# Fitting a helical minibinder to MraZ

This site on MraZ, a transcriptional regulator from Deinococci, posed a mixed chemical problem. A strand bearing acidic, polar and aromatic side chains lay beside a helix bearing tryptophans and other hydrophobic groups. A binder had to cover the greasy surface without leaving nearby charges short of partners.

Target sequence: MPFGEYQYSLDDKGRVVIPQPFRSFIEDGVVITRGLEGCLYMYPLLAWSNIERQLQNVPLIDREAQELVRFLYSGAHKTQMDNASRVTIPPPLRKFAGLEDTNEAVVVGAPTRLELWSEQRWWAAITKFVENPTTPEALRGLIG

The starting binder had 63 residues and met the site with two helices.

Starting sequence: MTADEIYAEMQAPFYASLRQVVKEFPKGSEEREKALEKLHPEYKRINKIRRELLELEEAAAAQ

Computed backbone of the complex, before any changes:
Amino acid sequence: MPFGEYQYSLDDKGRVVIPQPFRSFIEDGVVITRGLEGCLYMYPLLAWSNIERQLQNVPLIDREAQELVRFLYSGAHKTQMDNASRVTIPPPLRKFAGLEDTNEAVVVGAPTRLELWSEQRWWAAITKFVENPTTPEALRGLIG
Amino acid sequence: MTADEIYAEMQAPFYASLRQVVKEFPKGSEEREKALEKLHPEYKRINKIRRELLELEEAAAAQ
Repeated sequence: MPFGEYQYSLDDKGRVVIPQPFRSFIEDGVVITRGLEGCLYMYPLLAWSNIERQLQNVPLIDREAQELVRFLYSGAHKTQMDNASRVTIPPPLRKFAGLEDTNEAVVVGAPTRLELWSEQRWWAAITKFVENPTTPEALRGLIG
Repeated sequence: MTADEIYAEMQAPFYASLRQVVKEFPKGSEEREKALEKLHPEYKRINKIRRELLELEEAAAAQ
């Protein structure tokens, strides 16, 4: 599982270097889509395929789940690293993630994906968590 | 020392400073916001140093 955070800059063509520890995780390709917190989610193709299979089982009457599926699919972009281990972020996704006004970004590891954040949004996220540290119900007993 | 070991040593005092800011200043106060803003450049510097160290390690492994 990928973990940690790594600060990089996007270049003038919207490319971000993937940190070396994360390259094997997405070496066969990557799906980039909108994240729930104003970041981008980056899934290896195998993880995306597993998500697709699970999403096919979402009941049509579950409106919240159907809205999430629509949100993820309509923003999804399939691509791969180039020969310099960079991934190109398409303009609509750069705009969504706040990466048009700044090129400073953070690549973050998560259990089944990578996340791409503007540096400013990532700083806000970690300072917000430090201000309101709580253990979500789903994780109680596991983390404390 | 590896890049990750150096990073961990730089992070420890940085996160100690974050905890102190939360302890000293009320949630949502202007004083806390200003103190957090002063830590932001240090956070960026620590991560820039780590990136540079990882690049050096990658270059050394390629020889």

All structures and outcomes here were computed, not measured, and remain unverified predictions. Each step altered the working design, meaning the best one so far, and was judged against it.

## F14I and R50H

In the binder's first helix, Phe14 rested against target Trp123. In its second, Arg50 lay on target Tyr6 and hydrogen-bonded to that residue and the Glu5 backbone. With F14I and R50H, predicted engagement with the target intensified, and both changes were kept.

Ile14 made no lasting target contact, while His50 stayed on Tyr6 without either hydrogen bond. Binder Asp4 and Gln11 gained hydrogen bonds to target Tyr6 and Glu5, respectively, and binder Tyr7 traded its Glu5 bond for packing. A better-seated first helix may explain the gain, but neither change could be credited alone.

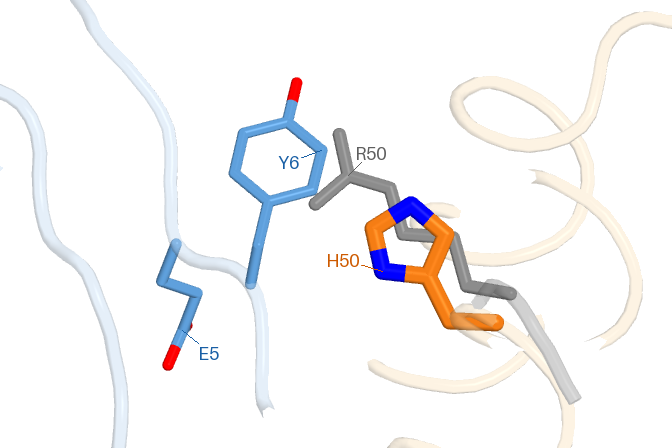
R50H beside target Glu5 and Tyr6, with the old side chain gray, the new one orange and target residues blue. Each close-up shows one of several predicted models, with close polar atoms joined by dashes; the text follows the consensus of the predictions, so the two can differ.

## Q11R

Gln11, in the binder's first helix, hydrogen-bonded to target Glu5. With Q11R, the binder was predicted to bind more tightly, and the change was carried forward.

Arg11 formed a salt bridge with Glu5, suggesting that a positive charge here suited the carboxylate better than a neutral amide. Binder Tyr15 also gained a hydrogen bond to Glu5, while binder Leu18 and Arg19 reached target Ile126 and Val130, respectively.

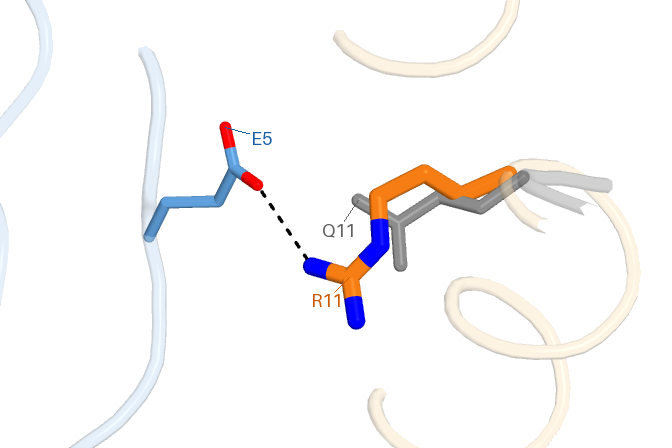
Q11R beside target Glu5.

## K44Y and N47T

In the binder's second helix, Lys44 formed a salt bridge with target Glu104 and touched Glu119, while Asn47 hydrogen-bonded to target Gln7. The predicted effect of K44Y with N47T was weaker binding, so neither was kept.

Tyr44 touched all three target residues and hydrogen-bonded to Glu104, whereas Thr47 merely touched Gln7. Binder Tyr15 lost its bond to target Glu5. Removing a positive charge near two glutamates may have hurt, though the two changes were not separated.

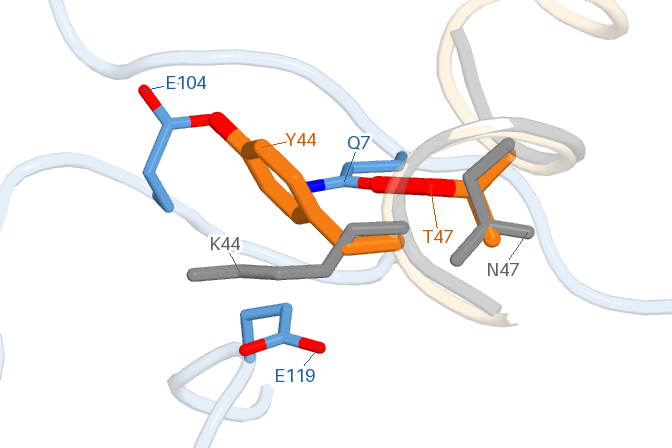
K44Y and N47T with target Gln7, Glu104 and Glu119.

## Y43L

Tyr43, in the binder's second helix, hydrogen-bonded to target Glu5 and Trp122 and nestled against Trp122, Trp123 and Ile126. Y43L loosened the binder's predicted hold and was discarded.

Leu43 touched only Trp123. Binder Leu36 also reached that tryptophan, and binder Lys44 lost its bridge to target Glu104. Lacking both ring and hydroxyl, leucine probably could not span the target's strand and helix as tyrosine had.

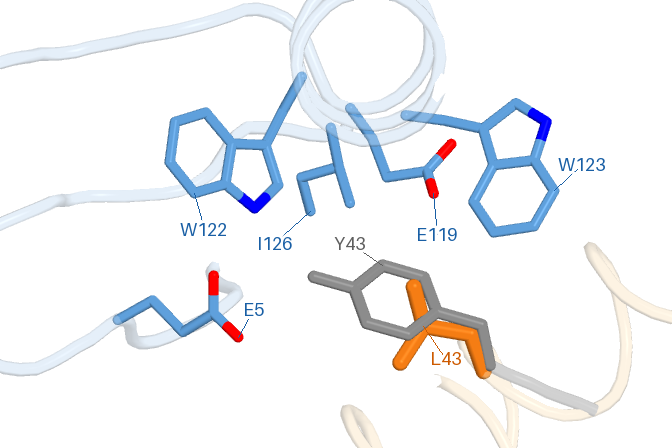
Y43L among target Glu5, Glu119, Trp122, Trp123 and Ile126.

## Y15M

Tyr15, in the binder's first helix, touched target Ile126 and hydrogen-bonded to Glu5. The computed best guess was that Y15M strengthened binding, and it joined the working design.

Met15 kept the Ile126 contact and gave up the hydrogen bond, so the contacts did not explain the gain. Perhaps Glu5 already had enough partners, and a flexible hydrophobic chain fitted more easily.

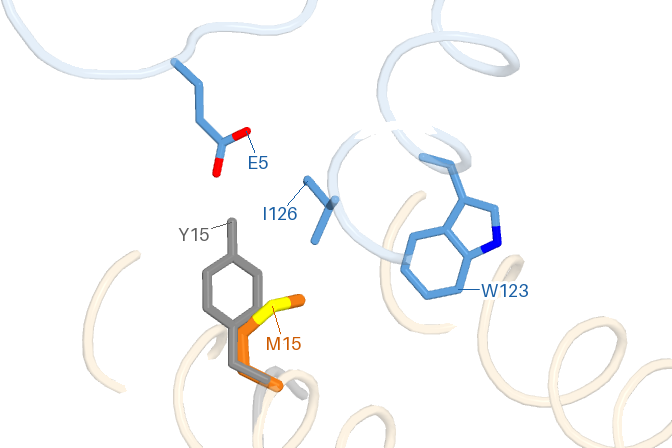
Y15M near target Glu5, Trp123 and Ile126.

## H50N

His50, in the binder's second helix, lay against target Tyr6. The H50N variant's modelled engagement faded, so histidine stayed.

Asn50 still touched Tyr6, but binder Asp4 no longer packed there. Histidine's compact ring may have supported this corner of the interface better than a small amide.

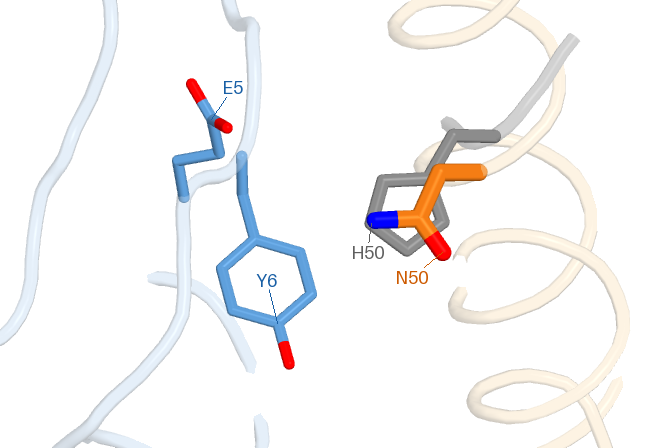
H50N beside target Glu5 and Tyr6.

## P41E

Pro41 sat within the binder's second helix and had no regular contact with the target. With P41E, the modelled binder appeared to bind more tightly, and the change was retained.

Glu41 found no steady partner either. Binder Arg11 gained packing against target Glu5, while binder Tyr43 left target Ile126 and binder Lys44 lost its bridge to target Glu104. These shifts offered no clear explanation. Proline lacks the backbone NH that helices use for hydrogen bonding, so replacing it may have steadied the helix.

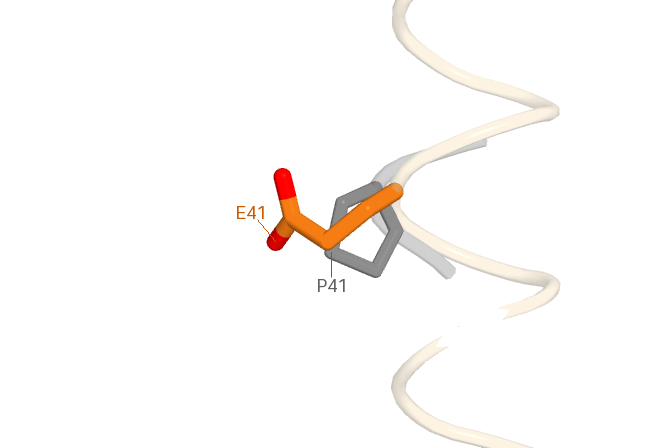
P41E, with no target residue near enough to draw.

## N47L

Asn47, in the binder's second helix, touched and hydrogen-bonded to target Gln7. N47L was predicted to make binding neither stronger nor weaker, and the working design kept asparagine.

Leu47 preserved only the packing. Binder His50 gained a hydrogen bond to the target's Glu5 backbone, binder Arg51 gained one to Gln7, and binder Met15 settled against target Ile126. These contacts may have offset the lost bond.

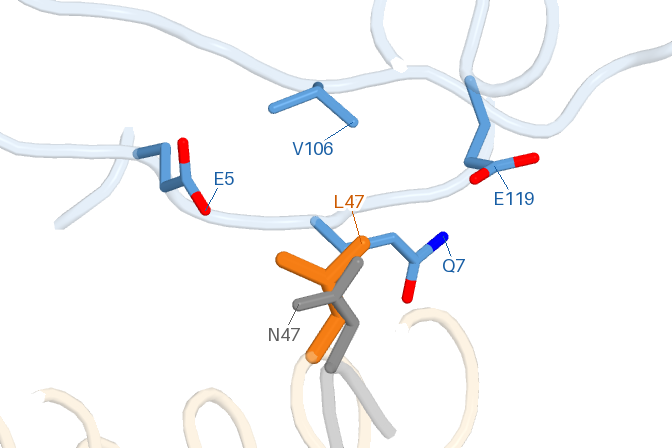
N47L among target Glu5, Gln7, Val106 and Glu119.

## D4F and L39P

Asp4, in the binder's first helix, touched and hydrogen-bonded to target Tyr6. Leu39, in the second, leaned on target Trp123. Together, D4F and L39P left the predicted hold looser, and both were dropped.

Phe4 met target Phe3 instead, while Pro39 remained on Trp123. Other binder residues gained packing at target Gln20, Pro21 and Ile126 but lost some at Glu5, Thr127 and Glu131. The missing Tyr6 bond, a proline-strained helix or both could have been responsible.

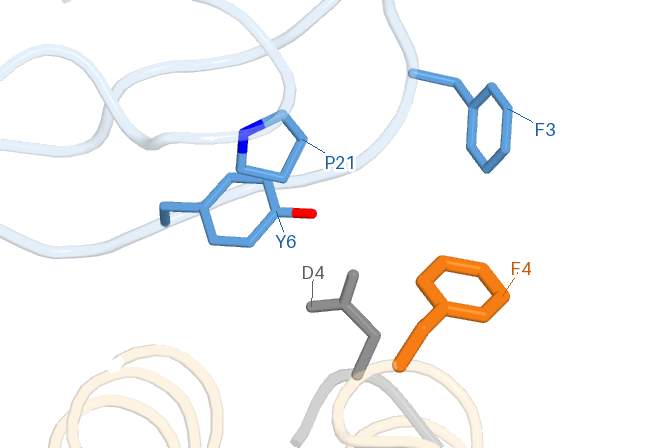
D4F near target Phe3, Tyr6 and Pro21.

## M15K and K44P

Met15, in the binder's first helix, only grazed target Trp123 and Ile126, while Lys44, in the second, touched target Glu119. The prediction was that M15K with K44P greatly weakened binding, and neither was adopted.

The variant could not be placed reliably on the target, leaving no contacts to interpret. A charge beside hydrophobic surface and a proline inside a helix were both plausible causes.

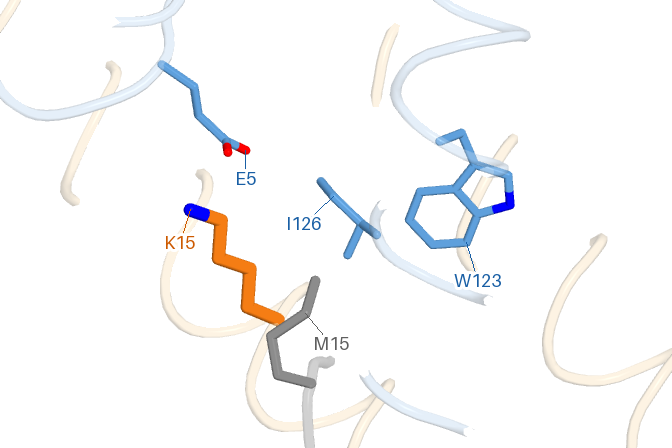
M15K with target Glu5, Trp123 and Ile126.

## Y43E

Binder Tyr43 still hydrogen-bonded to target Glu5 and Trp122 and lay against both tryptophans. The Y43E variant's computed engagement fell away sharply, so tyrosine remained.

Glu43 touched Trp123 but brought a negative charge close to Glu5, which also lost its packing with binder Arg11. Like leucine, glutamate gave up tyrosine's hydrogen bonds, and the added repulsion probably deepened the loss.

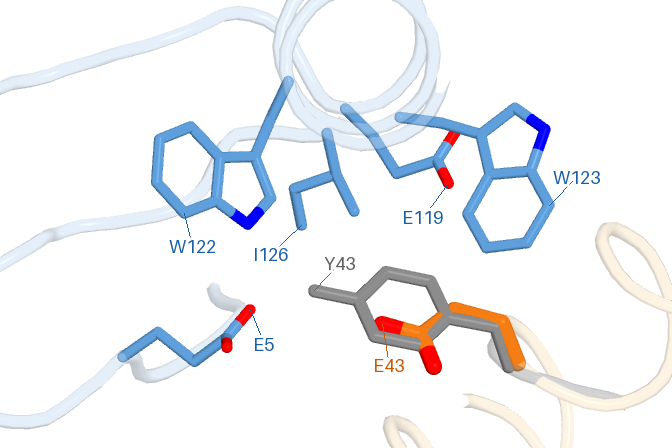
Y43E among target Glu5, Glu119, Trp122, Trp123 and Ile126.

## H40R and L54E

Along the binder's second helix, His40 hydrogen-bonded to target Glu119 and packed against it and Trp123, while Leu54 touched target Tyr6. With H40R and L54E, the binder was predicted to bind far less tightly, and the pair was rejected.

Arg40 formed a salt bridge with Glu119 and touched target Gln120 and Trp123. Glu54 stayed on Tyr6, and binder Lys44 regained its bridge to target Glu104. The new charge pairs apparently could not make up for losing histidine's fit, leucine's nonpolar surface or both.

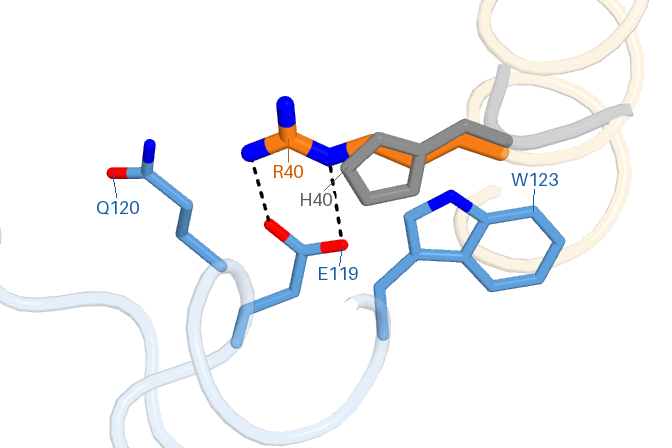
H40R beside target Glu119, Gln120 and Trp123.

## I6V

Ile6, in the binder's first helix, made no persistent target contact. The computed effect of I6V was essentially unchanged binding, and isoleucine stayed.

Val6 also lacked a steady target partner, so trimming one carbon probably mattered little to the interface.

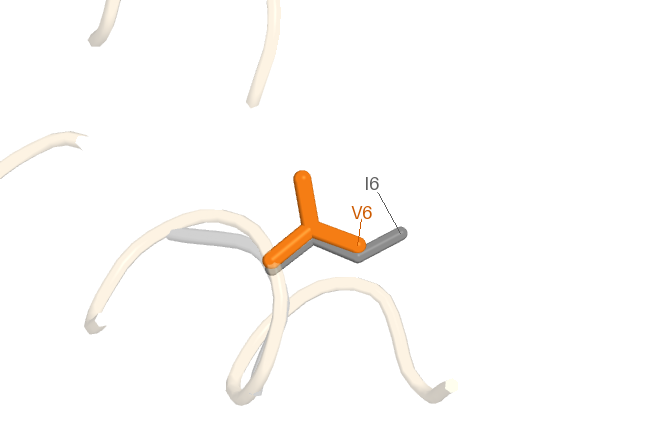
I6V, with no target residue close enough to show.

## D4W

Near the start of the binder, Asp4 still touched and hydrogen-bonded to target Tyr6. D4W made the predicted hold far looser and was set aside.

No dependable bound arrangement emerged. Both aromatic replacements here had appeared in poorer variants, suggesting that a small polar partner suited Tyr6 better than a bulky ring.

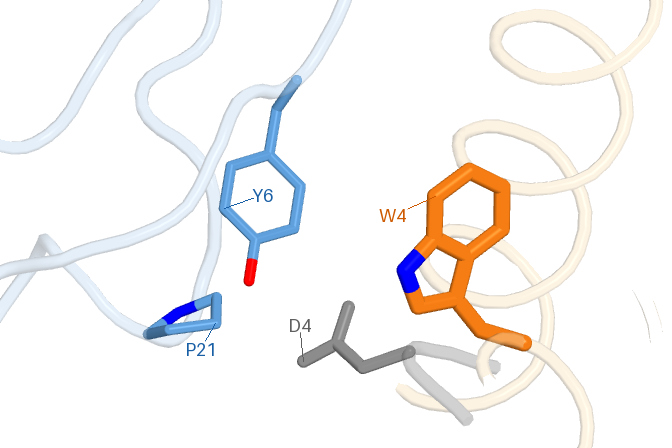
D4W, overlaid on the earlier design's pose, near target Tyr6 and Pro21.

## Y7R

Tyr7, in the binder's first helix, lay against target Glu5 and hydrogen-bonded to it. The expectation from modelling was that Y7R greatly weakened binding, so it was not kept.

Arg7 touched Glu5 and formed a salt bridge with it, while binder Arg11 lost its packing there. Binder Met15 and Tyr43 gained contact with target Ile126. The contacts did not readily explain so large a loss, although arginines one helical turn apart may have competed for the same carboxylate.

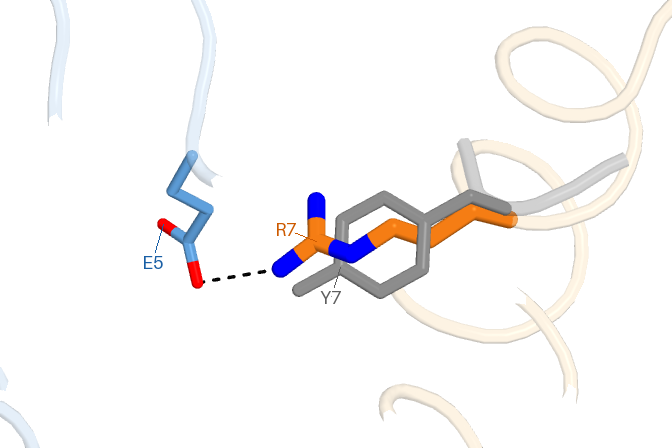
Y7R beside target Glu5.

## H40R

Binder His40 still hydrogen-bonded to target Glu119 and rested against it and Trp123. With H40R alone, predicted engagement faded, and histidine was retained.

Arg40 again formed the salt bridge and touched target Gln120 and Trp123, but no longer packed against Glu119. Shape probably mattered more than charge here. The loss was smaller than in the paired step, implying that L54E had added its own cost.

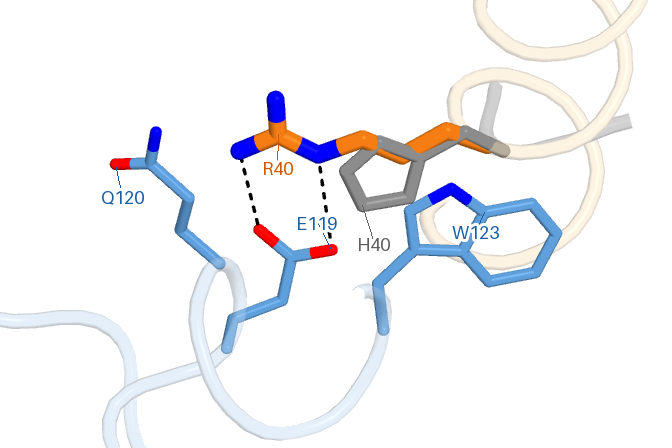
H40R with target Glu119, Gln120 and Trp123.

## What the predictions favored

The best design carried Q11R, F14I, Y15M, P41E and R50H. It was predicted to bind far better than the start, with a confidently modelled interface.

Final sequence: MTADEIYAEMRAPIMASLRQVVKEFPKGSEEREKALEKLHEEYKRINKIHRELLELEEAAAAQ

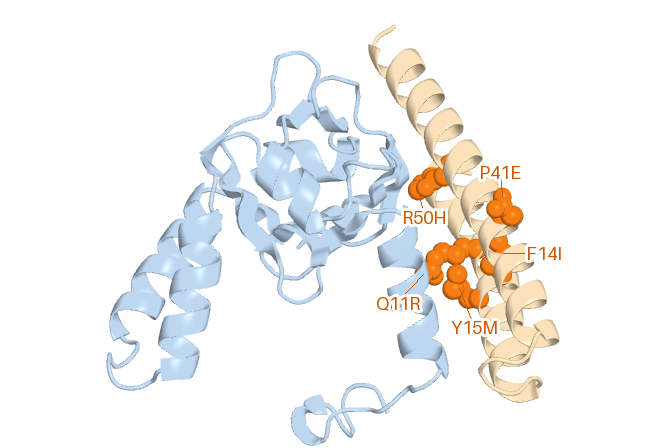
The whole final complex, with the target pale blue, the binder pale orange and side chains that differ from the start as orange spheres.

The predictions favored surrounding target Glu5 with tyrosines at binder positions 7 and 43 and an arginine at 11, with Tyr43 also reaching the target's tryptophan pair. Target Tyr6 was best served by a small polar Asp4, a compact His50 and a nonpolar Leu54 on the binder. Binder His40 suited the space by target Glu119 and Trp123. Binder Leu18, Val22, Leu36 and Leu39 covered the target helix, though none was varied alone. At the edge, methionine was preferred to tyrosine at binder position 15, while position 47 tolerated asparagine or leucine.

The predictions argued against bulky rings at binder position 4, leucine or an acid at 43, and probably an acid at 54 or prolines within the second helix. They also disfavored arginine at 7 and 40, despite the salt bridges it made: a complementary charge seemed to help only where the side chain also fitted.